# Design review: a nanobody against bacterial spermidine synthase

Target, bacterial spermidine synthase (possibly a single domain of it): MYMKAKMYNYKGWVDIIDSQKLKTDVENMLLKSKFNILNFCEYTFAPYGYTAVWILAESHCAIHTFPEENKTYIELTSCVKNKYEKFKDLIAEYRL

Starting nanobody, numbered sequentially rather than by an antibody scheme: EVQLVESGGGLVQAGGSLRLSCVASGITVEKNQLAWYRQPPGNERDWVATILRGKALYADSVKGRFTVSRDNAKNTLYLQMNSLEPEDTATYYCWDDRNQIWGQGTLVTVSS

Predicted complex (target, then binder):
């Protein structure tokens, strides 16, 4: 008998659009949640927008900024419940 | 064209105060999330402070000592720096993420 793959999914919005601050703060939240970051990629779009993705041993985290609407989309997937729950707690304080 | 111009830096003794200014053109400080960053000698640029929807946010290292504010009529972002420490020595930059524009920076040197 084998267990099915189980994923925990966070998605939400914050009103910070500063890409330099978001990159640092989201990475710190991932580290405080004990995620193992394996890779990182980012892209700045014209005329607006920033996307970053962290590849985690436990799956991924991504952000997408929408400066024209003063908001940023954040998502995280994790196969590890307690790391997901810790991230949720940290991001709740970040949302203002 | 978007332009950010910082001023107000200089040499100050530890415990002293300085007020930095960032004058914006081509955008408004009211409608953009402008931020203060600083780059200590030989280090990366670090976030210092932002005004977000009328709320001031600060890096832990400057809370209680620095105050960010803006004057919409003058289109200017300010950073009041009190109780300065040698570790605050850095070039201070204004940043507009929307347009990906840095100002030229203003040097603050805090001597012991």
């Amino acid at each position: 008998m084998y267990m099915k793959a189980k994923m925990y999914n966070y998605k939400g919005w914050v009103d910070i659009i500063d890409s330099q601050k978001l990159k640092t703060d989201v990475e710190n939240m991932l580290l405080k949640s004990k995620f193992n970051i394996l890779n990182f990629c980012e892209y700045t779009f014209a005329p607006y927008g920033y996307t970053a993705v962290w590849i985690l041993a436990e799956s991924h985290c991504a952000i997408h900024t929408f400066p024209e609407e003063n908001k940023t989309y954040i998502e995280l997937t994790s196969c590890v419940k307690n790391k997901y729950e810790k991230f949720k707690d940290l991001i709740a304080e970040y949302r203002l | 064209e978007v332009q950010l111009v910082e001023s107000g830096g200089g040499l100050v003794q530890a415990g002293g105060s300085l007020r930095l200014s960032c004058v914006a053109s081509g955008i408004t400080v009211e409608k953009n999330q402008l931020a203060w960053y600083r780059q200590p000698p030989g280090n990366e640029r670090d976030w210092v402070a932002t005004i977000l929807r009328g709320k001031a946010l600060y890096a832990d290292s400057v809370k209680g000592r620095f105050t960010v504010s803006r004057d919409n009529a003058k289109n200017t972002l300010y950073l009041q720096m009190n109780s300065l420490e040698p570790e605050d020595t850095a070039t201070y930059y204004c940043w507009d993420d929307r347009n990906q524009i840095w100002g030229q920076g203003t040097l603050v040197t805090v001597s012991s």

All structures and binding outcomes here come from computation, and none has been measured.

## 1. Asp97Leu

Asp97, in the binder's CDR3, hydrogen-bonds to the side chain and backbone of target Ser19. It packs against that residue and target Asp18, whose negative charge it shares. Asp97Leu on the target: probable impairment of binding.

The model cannot place this candidate with confidence. Leucine removes the like-charge pairing but cannot hydrogen-bond through its side chain, which suggests that the bonds to Ser19 outweigh any repulsion. The starting design remains the running best.

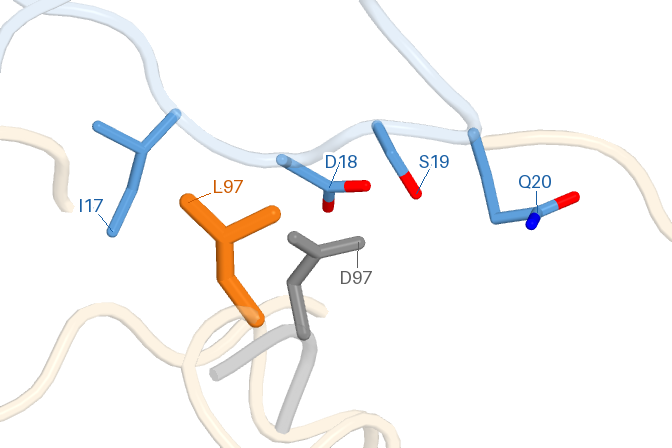
Asp97Leu overlaid on the earlier pose near target Asp18, Ser19 and Gln20, with the old side chain gray, the new one orange and target residues blue. The close-ups each come from a single predicted structure, whose polar contacts are dashed; the text goes by what most predictions agree on, which may be fewer bonds.

## 2. Gln33Met

Gln33, in CDR1, hydrogen-bonds to the backbone of target Asp15 and Ile17 and rests against Ile17. Judged against the running best, the Gln33Met variant's predicted hold on the target is firmer.

Methionine packs against target Ile17 and Pro67, and the pose shifts. Binder Trp47 gains contact with target Asp18 and Leu96, and binder Thr50 takes over a hydrogen bond to Asp18 from binder Trp95. Binder Leu52 leaves target Asp15 and Ile16. A flexible, nonpolar side chain probably suits this hydrophobic spot, though the rearrangement may also contribute. Gln33Met is carried forward.

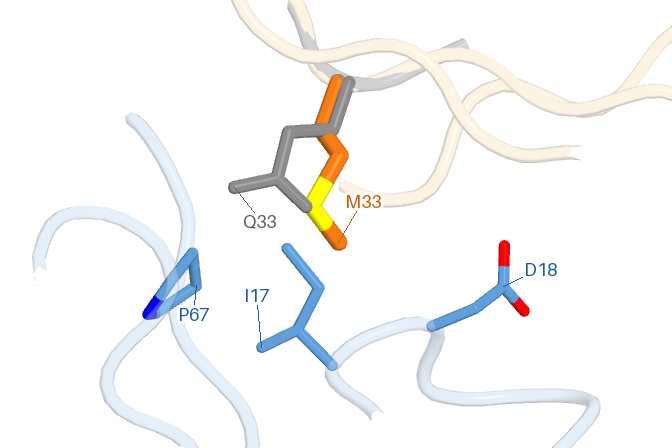
Gln33Met near target Ile17, Asp18 and Pro67, with the earlier binder overlaid on the variant's pose.

## 3. Lys31Thr

Lys31, in CDR1, only grazes target Tyr48. Lys31Thr — computed call: no real difference.

Threonine grazes the same tyrosine, and binder Arg53 picks up contact with target Glu68. Position 31 seems too peripheral for this change of length and charge to matter. Lys31 stays.

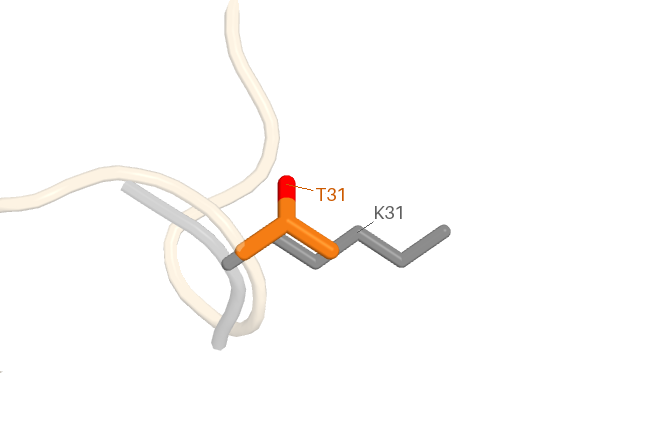
Lys31Thr, with no target residue near enough to be drawn.

## 4. Leu57Ser

Leu57, in CDR2, lies against target Ile17, Asn70 and Leu96. Leu57Ser on the target: probably a wash.

Serine makes no lasting contact with the target. Since losing three packing partners has so little effect, leucine's packing here likely contributes little on balance. The running best is unchanged.

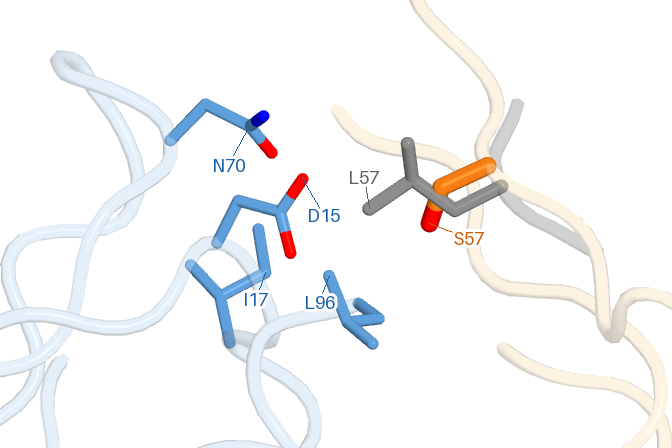
Leu57Ser near target Asp15, Ile17, Asn70 and Leu96.

## 5. Gln100Arg

In the current pose, Gln100 of CDR3 hydrogen-bonds to target Ser19. Set beside the running best, the Gln100Arg variant is expected to hold the target more firmly.

Arginine keeps that bond, adds another to target Gln20 and forms a salt bridge with target Glu42. Its long side chain ends in a positive group with several hydrogen-bond donors, which plausibly lets it serve all three partners and offset the nearby positive charge of target Lys23. Gln100Arg joins Gln33Met in the running best.

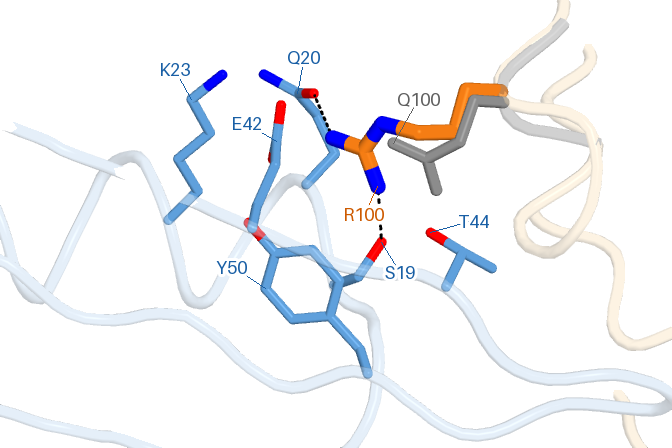
Gln100Arg near target Ser19, Gln20, Lys23 and Glu42.

## 6. Leu57Gly

Binder Leu57 still packs against target Ile17, Asn70 and Leu96. Leu57Gly — predicted call: about the same.

Glycine makes only glancing contact with Leu96. Elsewhere, binder Thr50 settles against target Asp18, and binder Arg98 loses contact with target Ala46. As with serine, the leucine side chain appears dispensable, but removing it brings no benefit. The substitution is not kept.

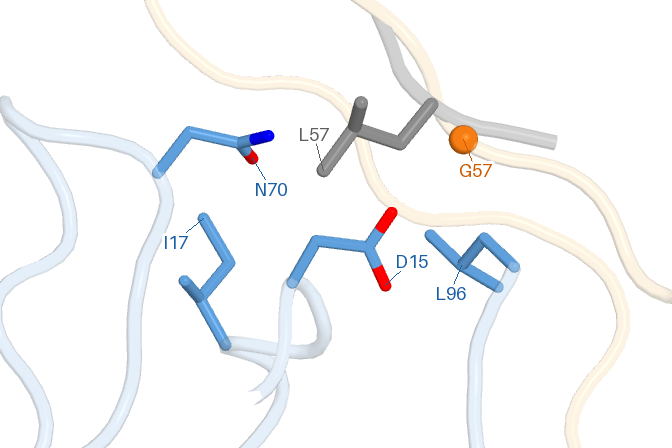
Leu57Gly near target Asp15, Ile17, Asn70 and Leu96.

## 7. Asp97His

Binder Asp97 sits near target Asp18 and hydrogen-bonds to both the backbone and side chain of target Ser19. Asp97His on the target: probable severe impairment.

No reliable pose emerges. Histidine can form hydrogen bonds, but its bulkier ring probably cannot reproduce the way a compact carboxylate meets Ser19. Asp97 stays.

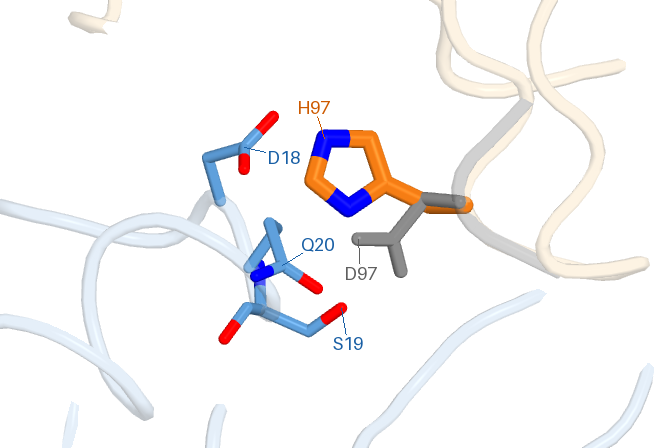
Asp97His overlaid on the earlier pose near target Asp18, Ser19 and Gln20.

## 8. Arg53Lys

Arg53, in CDR2, forms a salt bridge with target Glu68 in the running best. By comparison, the Arg53Lys variant's modelled hold on the target is neither firmer nor looser.

Lysine preserves the salt bridge and also packs against and hydrogen-bonds to target Tyr48. The two long, positive side chains appear interchangeable here, and the added contacts yield no evident gain. Arg53 is retained.

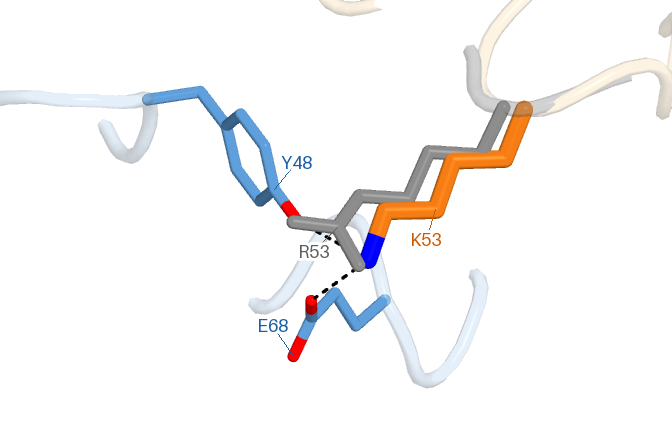
Arg53Lys near target Tyr48 and Glu68.

## 9. Arg100Ala

Binder Arg100 hydrogen-bonds to target Ser19 and Gln20 and pairs with target Glu42, close to target Lys23. Arg100Ala — computed call: far worse.

The candidate's placement on the target is uncertain. A methyl group offers no charge, no hydrogen bonds and little reach, so the decline likely reflects the loss of arginine's polar network. The running best keeps Arg100.

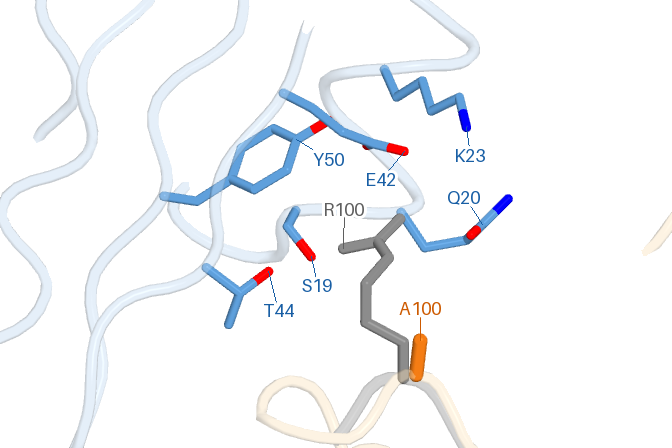
Arg100Ala near target Ser19, Gln20, Lys23 and Glu42.

## 10. Arg100Glu

This substitution reverses the charge of binder Arg100, which bonds to target Ser19, Gln20 and Glu42 and lies near target Lys23. Arg100Glu on the target: probable major impairment.

Again the model settles on no dependable pose. Glutamate could in principle pair with Lys23, but it would face the like-charged Glu42 and cannot donate hydrogen bonds as arginine does. Glu42 thus appears to be the charge worth complementing. Arg100 stays.

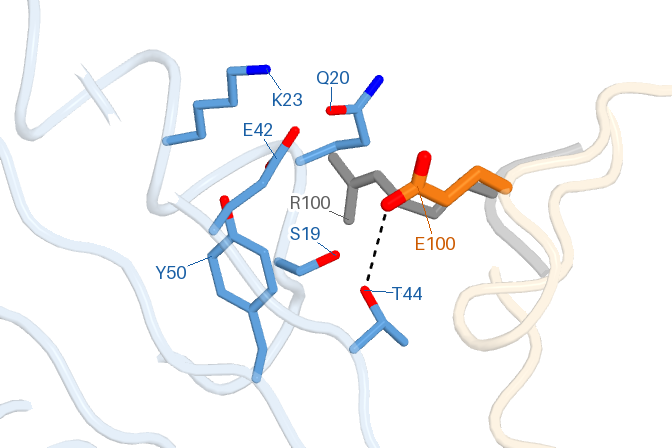
Arg100Glu near target Ser19, Gln20, Lys23 and Glu42.

## 11. Leu57Gln

Binder Leu57 touches target Ile17, Asn70 and Leu96 through packing alone. Judged against the running best, the Leu57Gln variant's predicted hold on the target is far firmer.

Glutamine still packs against Ile17 and Leu96, and it adds hydrogen bonds to Asn70 and to the backbone of target Asp15 and Ile17. Binder Thr50 gains packing against target Asp18, while binder Arg53 loses its salt bridge to target Glu68.

The likely explanation is reach combined with polarity: leucine cannot form these bonds, serine is too short, and glycine has no side chain. The two backbone partners are the same residues that binder Gln33 engaged in the starting design. Leu57Gln is carried forward, making the running best Gln33Met+Leu57Gln+Gln100Arg.

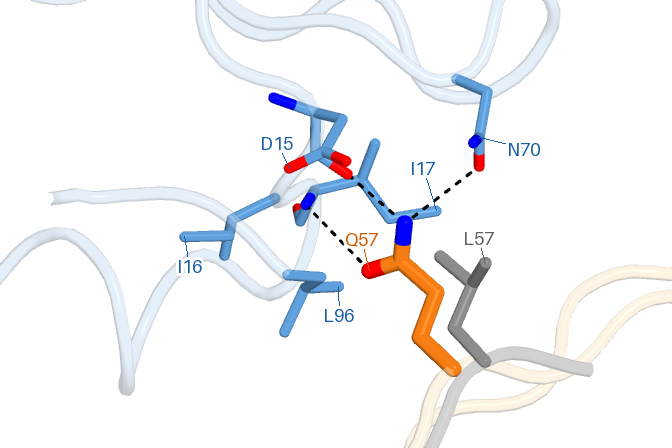
Leu57Gln near target Asp15, Ile17, Asn70 and Leu96.

## 12. Asp97Lys

Binder Asp97 retains its hydrogen bonds to target Ser19 and its like-charged neighbor, target Asp18. Asp97Lys — modelled call: much worse.

The model cannot position this candidate reliably. A positive charge near Asp18 looks attractive on paper, but lysine is long and its amino group cannot accept a hydrogen bond from a backbone amide. It probably forfeits the fit to Ser19. The substitution is dropped.

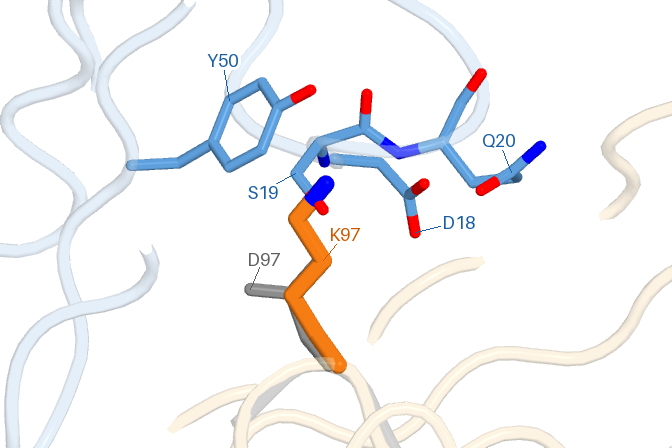
Asp97Lys overlaid on the earlier pose near target Asp18, Ser19, Gln20 and Tyr50.

## 13. Met33Asn

Binder Met33 rests against target Ile17 and Pro67. Met33Asn on the target: probable heavy loss of binding.

The predicted complex has no trustworthy pose. Asparagine is shorter and more polar than methionine, and it likely cannot fill the space between these two nonpolar residues. Met33 stays.

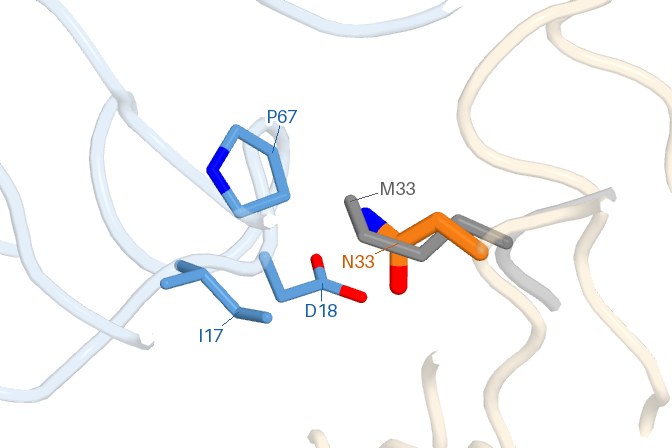
Met33Asn near target Ile17, Asp18 and Pro67.

## 14. Asp97Ser

Binder Asp97, beside target Asp18, hydrogen-bonds to the side chain and backbone of target Ser19. Relative to the running best, the Asp97Ser variant's computed hold on the target is far looser.

Serine only brushes target Ser19 and Thr44. Binder Arg100 also loses its bond to Ser19, and binder Gln57 stops packing against target Ile17, although binder Arg53 regains its salt bridge to target Glu68. Even a small, polar replacement falls short, which suggests that aspartate's particular geometry anchors CDR3 and supports other contacts. Asp97 is retained.

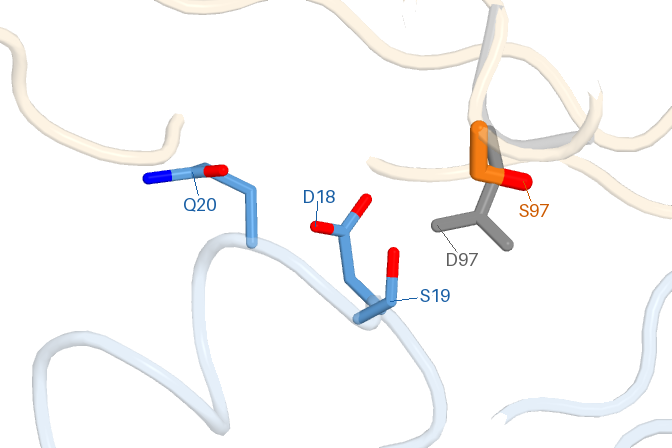
Asp97Ser near target Asp18, Ser19 and Gln20.

## 15. Arg98Ser

Arg98, in CDR3, lies against target Phe45 and Ala46. Arg98Ser — predicted call: no appreciable difference.

Serine gives up that packing and hydrogen-bonds to the backbone of target Pro47, in the same loop. The trade may be even, or neither contact may count for much. The running best is unchanged.

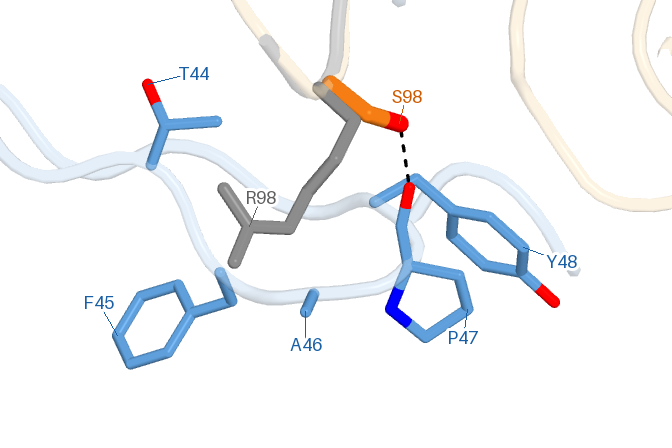
Arg98Ser near target Phe45, Ala46, Pro47 and Tyr48.

## 16. Met33His

Binder Met33 again starts out packed against target Ile17 and Pro67. Met33His on the target: probable impairment.

Histidine touches the same two residues. Binder Lys31 gains a backbone hydrogen bond with target Tyr48, and binder Thr50 gains packing against Ile17 while binder Gln57 loses it. The contacts alone do not explain the decline, but a rigid, polar ring may fit this spot less well than methionine does. Met33 stays.

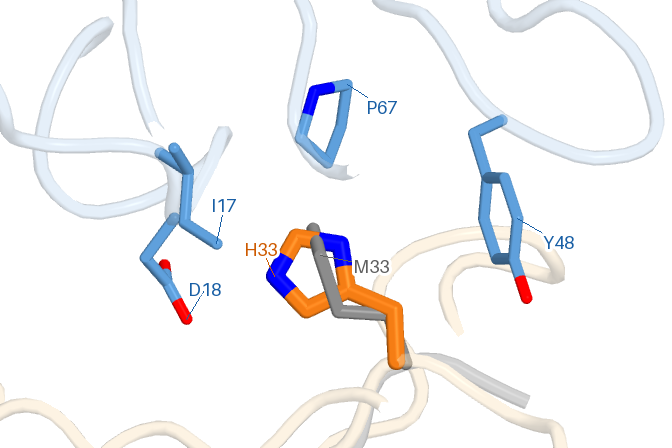
Met33His near target Ile17, Asp18, Tyr48 and Pro67.

## Final design and guidance

The best design overall is Gln33Met+Leu57Gln+Gln100Arg. It is predicted to bind far better than the starting nanobody, and its interface is modelled with confidence.

Final sequence: EVQLVESGGGLVQAGGSLRLSCVASGITVEKNMLAWYRQPPGNERDWVATILRGKAQYADSVKGRFTVSRDNAKNTLYLQMNSLEPEDTATYYCWDDRNRIWGQGTLVTVSS

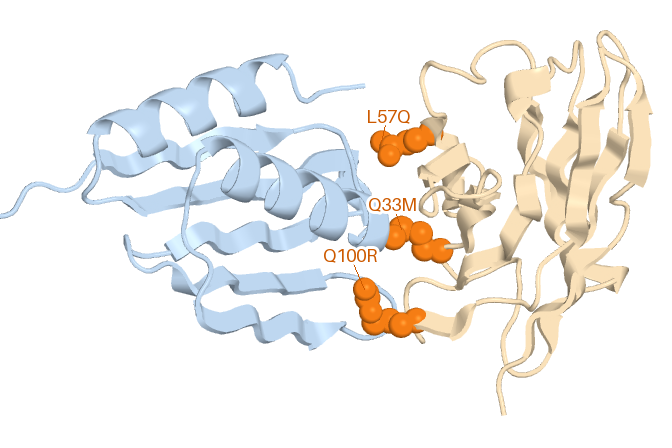
The whole final complex, with the target pale blue, the binder pale orange and the side chains that differ from the start as orange spheres.

The predictions favor a binder that grips the target from Asp15 to Lys21, with four positions carrying much of the interface. At binder position 33, they favor flexible, nonpolar methionine against target Ile17 and Pro67. At 57, they favor glutamine, long enough to bond to target Asn70 and the backbone of Asp15 and Ile17. At 97, they favor aspartate bonded to target Ser19, despite the nearby Asp18. At 100, they favor arginine linking target Ser19, Gln20 and Glu42.

Around these, binder Tyr37, Trp47 and Thr50 contact target Asp18, and binder Trp95 and Trp102 pack against target Gln20. None of the five is varied, so their importance is inferred only from the modelled structure. Binder positions 31, 53 and 98 each tolerate the one substitution tried.

The predictions argue against polar residues at 33, against truncation or a negative charge at 100, and against replacing Asp97 merely to relieve a like-charge pairing. At 57, they suggest that removing the side chain's reach costs little from leucine but forgoes the hydrogen bonds this target appears to reward.